A minibinder against a DUF6455 domain-containing protein

The surface this binder covered, on a DUF6455 domain-containing protein from Marivita, was mostly helical, with nonpolar side chains lying among charged ones and a loop at one edge. Every structure and every effect on binding described here was computed, and none was measured.

Target sequence: MGGVVSEFLDSMRRDFDARMSAHEGMLAHLGLYLTEHDSPFLISELKETFRACGACRCPKSCLDWQSGSEEGPPPWCHKRHTFLSLIDACNALADARISTTGSV

Starting binder, 84 residues: SKGIYARLFDAIRPIADRVERGELSLDDARKEIDRVVETLVREERRAIERIESRAIRRYGLLQLDFVAEQMERDVDEIEAVLAQ

The two are predicted to dock like this:
Amino acid sequence: MGGVVSEFLDSMRRDFDARMSAHEGMLAHLGLYLTEHDSPFLISELKETFRACGACRCPKSCLDWQSGSEEGPPPWCHKRHTFLSLIDACNALADARISTTGSV
Amino acid sequence: SKGIYARLFDAIRPIADRVERGELSLDDARKEIDRVVETLVREERRAIERIESRAIRRYGLLQLDFVAEQMERDVDEIEAVLAQ
């Protein structure tokens, strides 16, 4: 077995695992529950959060942030606005449902 | 998700070893890796599509689409490393 290629593959796997763990953990940290509420905007924003975390260079720092008591996405996240947009999309869907139920 | 990437790299490792030993050409290795990716993604998609919860199924399919895109990029990078 080649040491250089094998270590490269192990590193690539660990980097991917860390990024996906950070993404899953961030959704939980932000209280984002992907429910039956569908909209093209919600789906678009969710896809953007996958892309943001897939390109992240500091998933371990992000995981540390999530285990703390600070609310919201990390201030250093280059794609912080993507998570804020997802939060806004989820809130808008919740507000629309409440308004429809209360009006009818 | 985590499981599918672990399975991918477990399958790629012996292919990469054969290339490094000169037992497999880079072109043939790429073809084998592409078939592994295709099979893993197809099997995972079928499994997700059987999930009864619409929310969980939708999340899984979106995640799988992203994972498949990342696999393509990672396979390109693996090929470049093997070409060295």
């Amino acid at each position: 077995m080649g040491g250089v290629v094998s270590e490269f593959l192990d590193s690539m796997r660990r980097d991917f695992d860390a990024r996906m763990s950070a993404h899953e953990g961030m959704l939980a940290h932000l209280g984002l529950y992907l429910t039956e509420h569908d909209s093209p905007f919600l789906i678009s924003e969710l896809k953007e959060t996958f892309r943001a975390c897939g390109a992240c260079r500091c998933p371990k720092s992000c995981l540390d942030w999530q285990s703390g008591s600070e609310e919201g996405p990390p201030p250093w996240c280059h794609k912080r606005h993507t998570f804020l947009s997802l939060i806004d999309a989820c809130n808008a869907l919740a507000d629309a449902r409440i308004s429809t139920t209360g009006s009818v | 998700s985590k499981g599918i990437y672990a399975r991918l790299f477990d399958a790629i490792r012996p292919i990469a070893d054969r290339v490094e030993r000169g037992e497999l050409s880079l072109d043939d290795a790429r073809k084998e890796i592409d078939r592994v990716v295709e099979t893993l993604v197809r099997e995972e998609r079928r499994a997700i599509e059987r999930i009864e919860s619409r929310a969980i199924r939708r999340y899984g399919l979106l995640q799988l689409d992203f994972v498949a895109e990342q696999m393509e990029r990672d396979v390109d990078e693996i090929e470049a490393v093997l070409a060295q």

The binder met the target with its first and third helices. A script chose the edits, and each mutant was built on and compared with the incumbent, the best design up to that point.

With binder Leu62 changed to Lys and Glu77 to His, the first mutant was predicted to fall far short of the incumbent. Both positions lay on the third helix, where Leu62 had nestled against target Ile43, Leu46 and Lys47, and Glu77 against target Phe8 and Met12. The mutant could not be placed reliably, so its contacts were unknown. A positive charge in a greasy site beside another lysine was a plausible cause, although the histidine may have contributed.

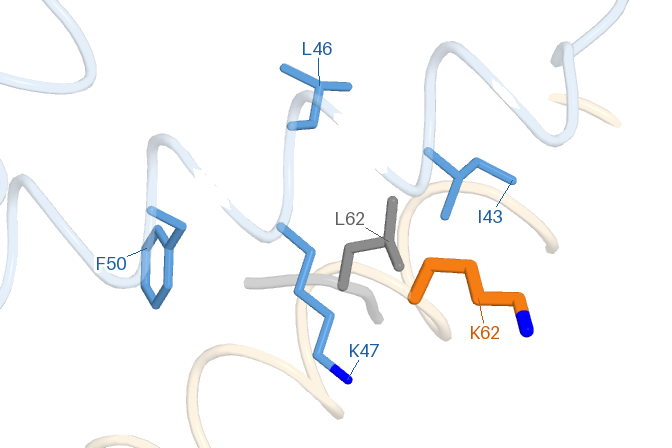
Binder Leu62 to Lys, with the old side chain gray, the new one orange, and target Ile43, Leu46, Lys47 and Phe50 blue. Throughout, dashed lines are the polar contacts of just the one model drawn; some don't hold up in repeat predictions, and the text doesn't count them.

Binder Ser1 to Phe and Tyr5 to Ile: predicted binding deteriorated, and the incumbent stayed. At the chain's tip, phenylalanine reached target Met20, where serine had held no lasting contact. On the first helix, isoleucine touched target Phe16 as tyrosine had. Losing the pairing of aromatic rings may have outweighed the new contact, though binder Arg58 also lost its hydrogen bond to the target backbone.

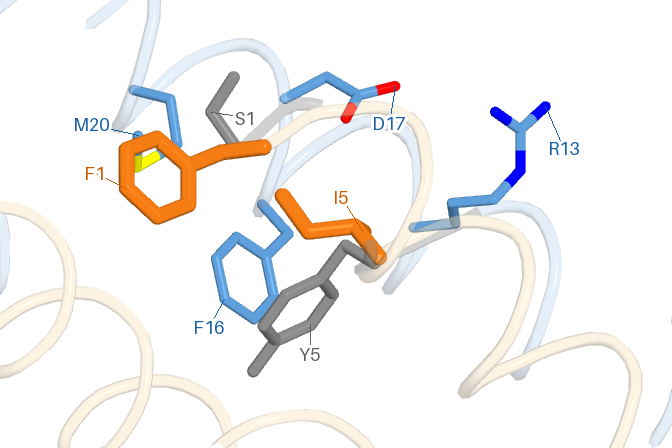
Binder Tyr5 to Ile and Ser1 to Phe, with target Arg13, Phe16, Asp17 and Met20.

Binder Arg58 to Pro with Tyr59 to Arg, on the third helix, amounted to a predicted downgrade and was dropped. Arg58 had formed a salt bridge with target Asp38 and a hydrogen bond to the backbone of target Thr35; proline, which tends to disrupt helices, kept neither. Tyr59 had lain against target His23, Leu27, Leu34 and Phe50, whereas arginine only grazed target Glu24 and Leu27. Either loss could have explained the result.

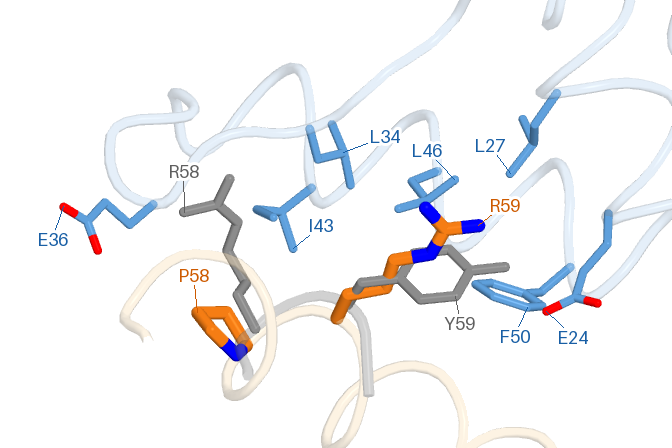
Binder Tyr59 to Arg and Arg58 to Pro, with target Glu24, Leu27, Leu34, Ile43 and Phe50.

With binder Arg13 changed to Asn and Ile78 to Met, the mutant roughly matched the incumbent in predicted binding and was not kept. On the first helix, the shorter asparagine gave up a hydrogen bond to target Ser6 and a salt bridge with target Asp10. On the third, methionine retained target Leu9 but lost target Met12. A new hydrogen bond from binder Tyr59 to target His23 may have helped offset these losses.

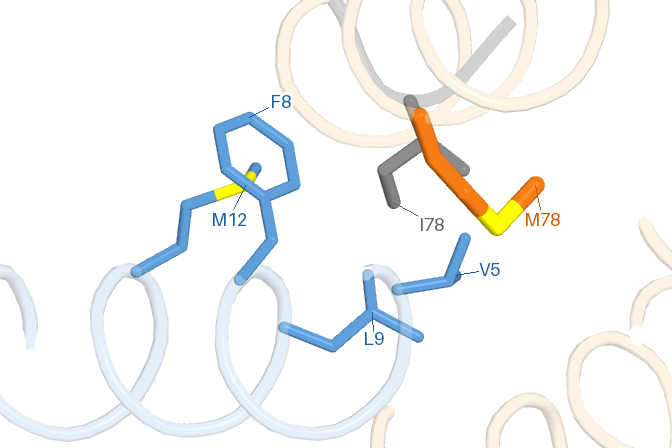
Binder Ile78 to Met, with target Val5, Phe8, Leu9 and Met12.

Binder Asp17 to Pro and Ala55 to Thr: modelled binding held steady, and the incumbent remained. Asp17, on the first helix, had only brushed target Gly2, so proline had little contact to lose. On the third helix, threonine preserved alanine's contact with target Leu34 and added a hydrogen bond to target Glu36. Such bonds often gain little on a surface, because they replace bonds to water.

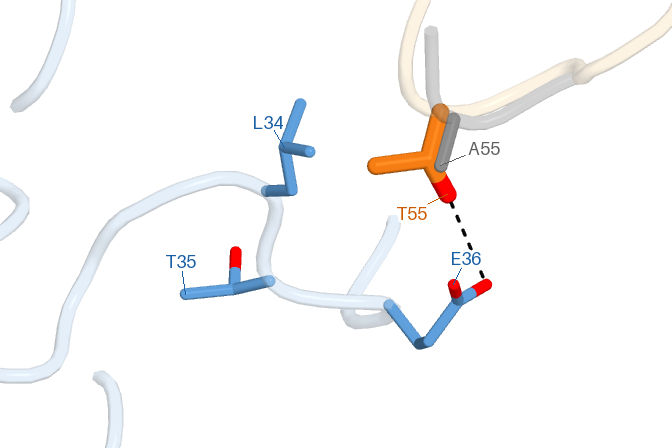
Binder Ala55 to Thr, with target Leu34, Thr35 and Glu36.

Binder Phe9 to Tyr with Phe66 to Leu was a large downgrade in predicted binding and was discarded. On the first helix, tyrosine kept phenylalanine's contacts with target Leu9, Met12 and Arg13. On the third, Phe66 had spanned target Met20, Phe50 and Gly54, while leucine reached only target Phe50 and Arg51. The loss of that broad ring seemed the likelier cause, though a cost from tyrosine's hydroxyl could not be excluded.

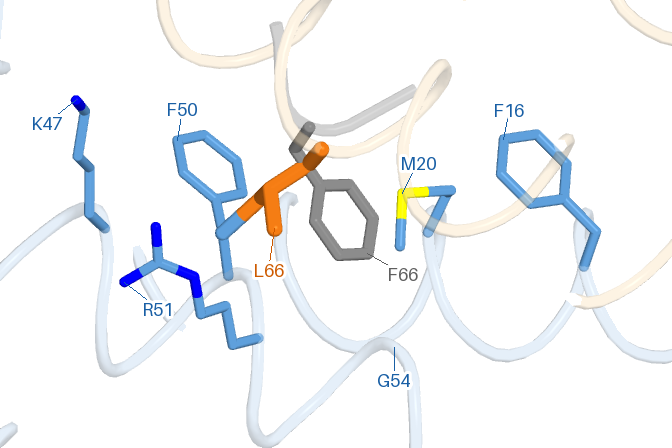
Binder Phe66 to Leu, with target Met20, Phe50, Arg51 and Gly54.

With binder Leu62 changed to Thr and Asp74 to Gln, the mutant was predicted to outbind the incumbent, and both edits were carried forward. Threonine kept target Leu46 and Lys47 and traded target Ile43 for Phe50. Farther along the third helix, glutamine rested on target Met12 just as aspartate had. The smaller residue at 62 may have let the helix settle differently, since binder Arg54 and Ala55 gained contacts with the target loop at Asp38, but neither edit was tested alone.

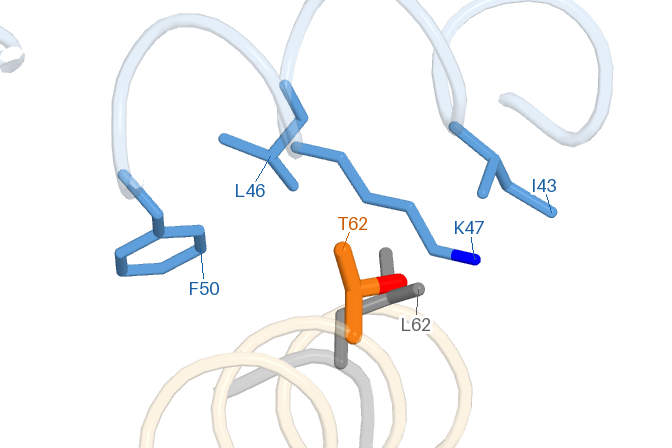
Binder Leu62 to Thr, with target Ile43, Leu46, Lys47 and Phe50.

Binder Arg54 to Ser and Tyr59 to Thr: computed binding deteriorated sharply, and neither edit was kept. In the incumbent, Tyr59 had lain among target Leu27, Leu34, Thr35, Leu46 and Phe50, and threonine reached only Thr35 of that group. Nearby on the third helix, serine lost arginine's contact with target Asp38. Vacating a largely nonpolar patch was probably the greater cost.

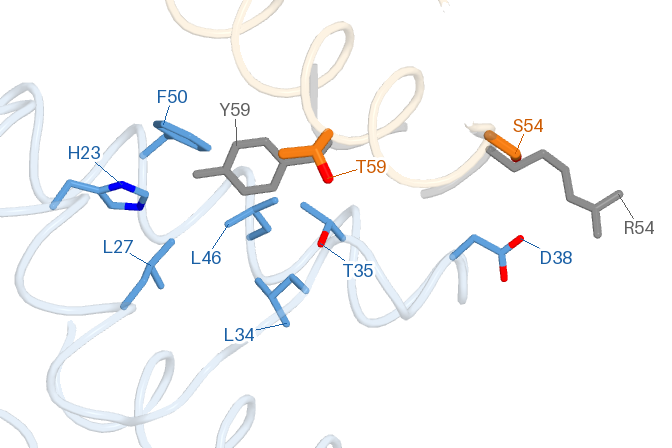
Binder Tyr59 to Thr and Arg54 to Ser, with target Leu27, Leu34, Thr35, Asp38, Leu46 and Phe50.

Binder Asp17 to Lys with Phe66 to Ser counted as a large predicted downgrade and was set aside. Lysine lost only a glancing contact with target Met1. Phe66, however, had covered target Met20, Phe50, Arg51 and Gly54, of which the small, polar serine retained just Phe50. As with leucine earlier, the result suggested that this site needed a broad hydrophobic face.

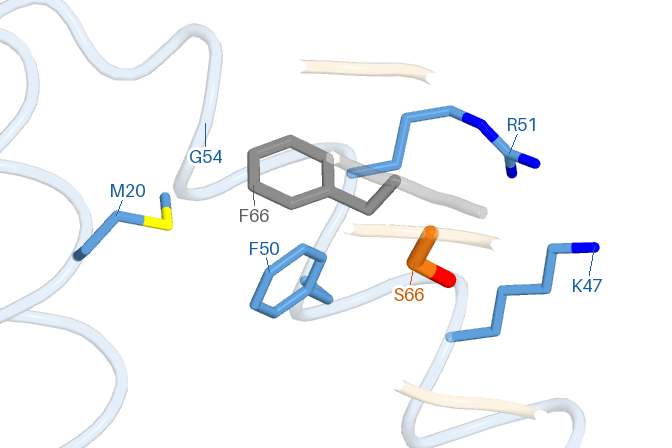
Binder Phe66 to Ser, with target Met20, Phe50, Arg51 and Gly54.

With binder Arg13 changed to Lys and Thr62 to Ile, the mutant was expected to underperform the incumbent and was not adopted. Lysine preserved the salt bridge with target Asp10 but not the hydrogen bond to target Ser6. Isoleucine touched target Ile43 in place of Lys47, and binder Asp65 lost its salt bridge to that lysine. This fitted a preference for a smaller residue at 62, without separating the two edits.

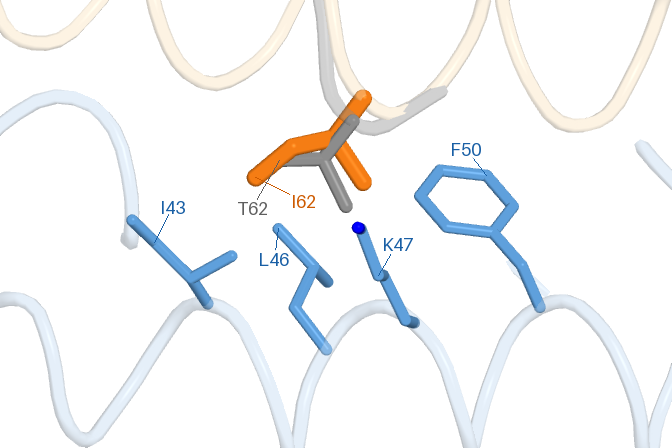
Binder Thr62 to Ile, with target Ile43, Leu46, Lys47 and Phe50.

Binder Gln74 to Tyr and Leu82 to Arg: predicted binding weakened, leaving the incumbent in place. Tyrosine kept target Met12 and added target Phe16. At the end of the third helix, arginine still lay on target Val5, but brought a charge to a nonpolar partner. That mismatch, or the contacts lost by binder Arg13, Glu77 and Ile78, may have outweighed the added ring.

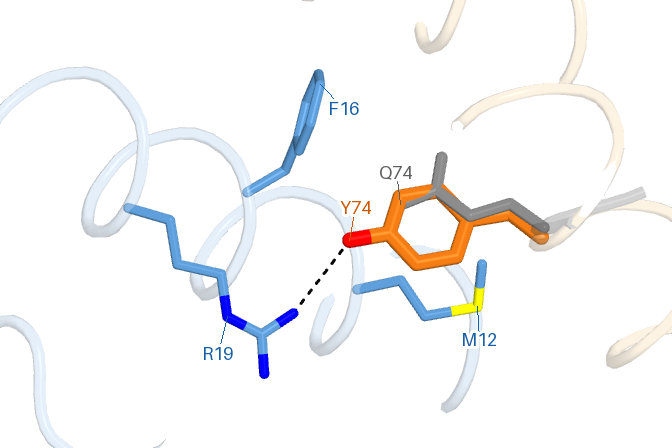
Binder Gln74 to Tyr, with target Met12, Phe16 and Arg19.

Binder Asp17 to Phe with Val81 to Leu was about neutral for modelled binding and was not carried forward. Phenylalanine found no stable partner where aspartate had skimmed target Met1. Late in the third helix, leucine kept valine's contact with target Phe8 and extended to target Val5. This edge of the interface apparently tolerated extra bulk without rewarding it.

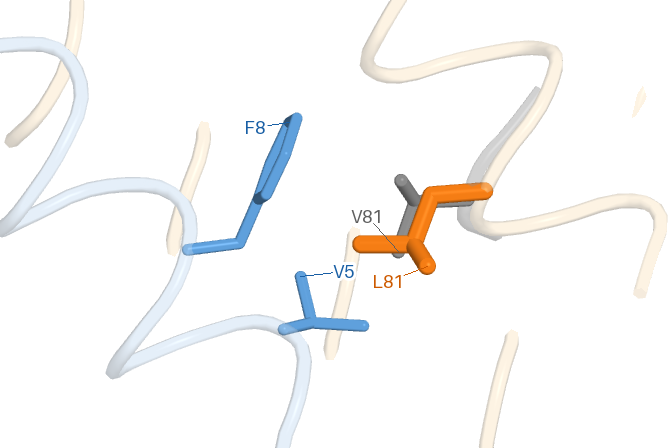
Binder Val81 to Leu, with target Val5 and Phe8.

With binder Ala6 changed to Gly and Tyr59 to Arg, the mutant was predicted to bind far less well than the incumbent and was dropped. Position 6 barely reached target Arg13 either way, although glycine may have loosened the first helix. Arginine at 59 retained target Leu34 and Leu46 but lost target Leu27, Thr35 and Phe50. A flexible, charged chain again seemed a poor substitute for the ring.

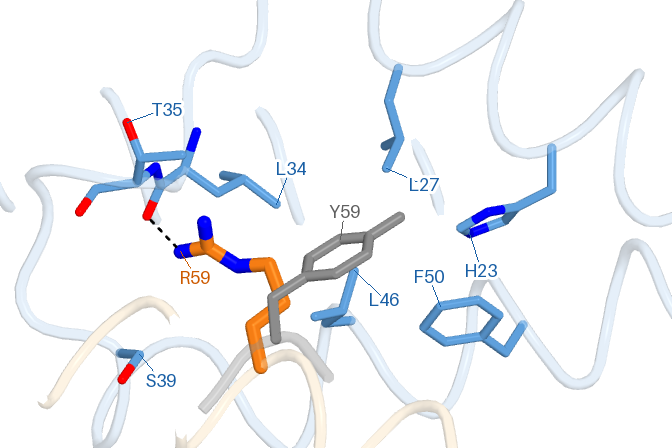
Binder Tyr59 to Arg, with target Leu27, Leu34, Thr35, Leu46 and Phe50.

Binder Phe9 to Leu and Phe66 to Leu: computed binding declined, and the incumbent stood. Leucine at 9 maintained the contacts with target Met12 and Arg13. Leucine at 66 kept target Phe50 and Arg51 and picked up target Lys47, but let go of target Met20 and Gly54. Every replacement of Phe66 had lost those same partners, which pointed to the ring's reach as the important property.

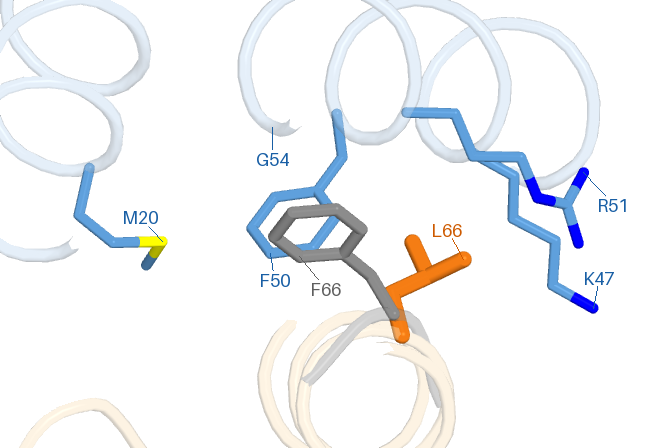
Binder Phe66 to Leu, with target Met20, Lys47, Phe50, Arg51 and Gly54.

Binder Phe9 to Leu with Arg58 to Leu amounted to a predicted upgrade, and this mutant became the incumbent. Leucine at 9 again held target Met12 and Arg13. Leucine at 58 simply leaned on target Asp38, giving up the salt bridge there and the contacts with target Pro40 and Ile43. Those local changes did not explain the gain, though binder Ala16 and Glu20 made new contacts with target Val5. Since Phe9 to Leu was tolerated here, Phe66 to Leu was the likelier liability in the preceding mutant.

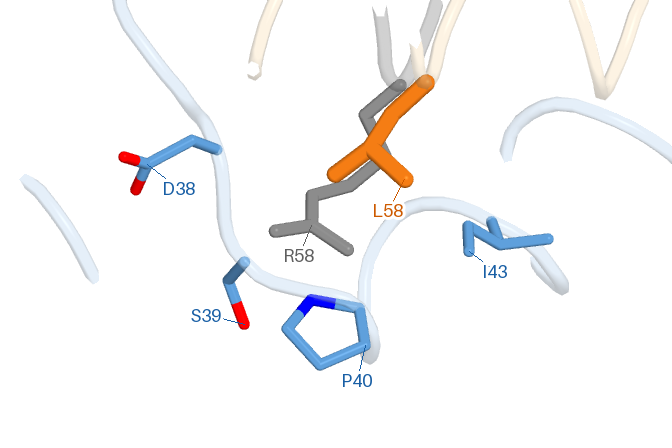
Binder Arg58 to Leu, with target Asp38, Ser39, Pro40 and Ile43.

With binder Gln63 changed to Tyr and Gln74 to Asp, the mutant was predicted to outbind the incumbent and replaced it. On the third helix, Gln63 had touched only target Phe50, whereas tyrosine spanned target Phe16, Met20 and Phe50. Position 74 returned to its starting residue and stayed on target Met12, while binder Asp65 formed a salt bridge with target Lys47. A ring seated among aromatic and methionine side chains offered the most natural explanation, although that edit was not isolated.

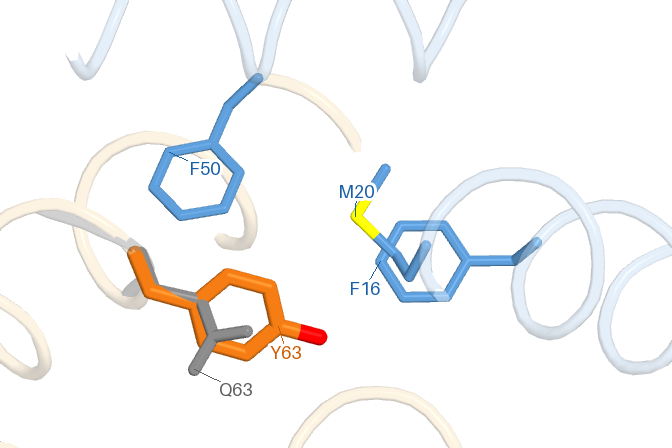
Binder Gln63 to Tyr, with target Phe16, Met20 and Phe50.

That mutant was the best overall, with a confidently modelled interface and predicted binding far better than the starting design's. Its net edits were Phe9 to Leu, Arg58 to Leu, Leu62 to Thr and Gln63 to Tyr.

Final binder: SKGIYARLLDAIRPIADRVERGELSLDDARKEIDRVVETLVREERRAIERIESRAIRLYGLTYLDFVAEQMERDVDEIEAVLAQ

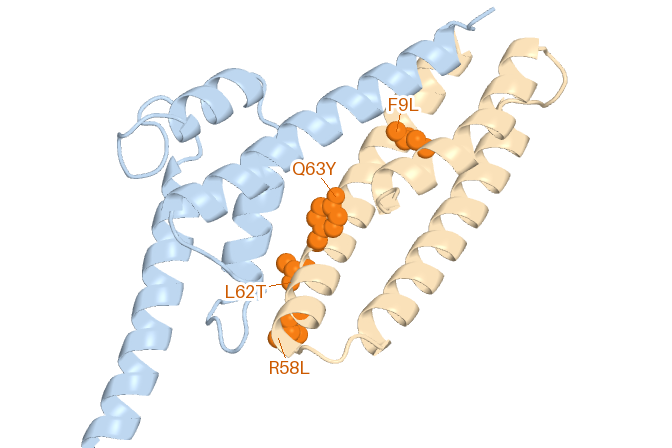
The whole final complex, with the target pale blue, the binder pale orange, and side chains that differ from the start as orange spheres.

The predictions favored a binder whose third helix gathered aromatic rings around target Phe50. Binder Tyr59 extended toward target Leu27, Leu34 and Leu46, while binder Tyr63 and Phe66 covered target Phe16 and Met20. Beside these rings, the best designs carried a compact threonine at 62 and leucine at 58. A second nonpolar patch, target Val5, Phe8, Leu9, Met12 and Phe16, was met by binder Tyr5, Leu9, Ile78, Val81 and Leu82. Complementary charges lined the edges, with binder Asp65 and Glu69 facing target Lys47 and Arg51, and binder Arg13 facing target Asp10, though that last pair appeared dispensable.

With the caution that edits always came in pairs, the predictions disfavored replacing the rings at binder positions 59 and 66 with smaller or charged side chains. They also gave more tentative reasons to avoid bulk or positive charge at 62, proline at 58, arginine at 82 and loss of the ring at 5.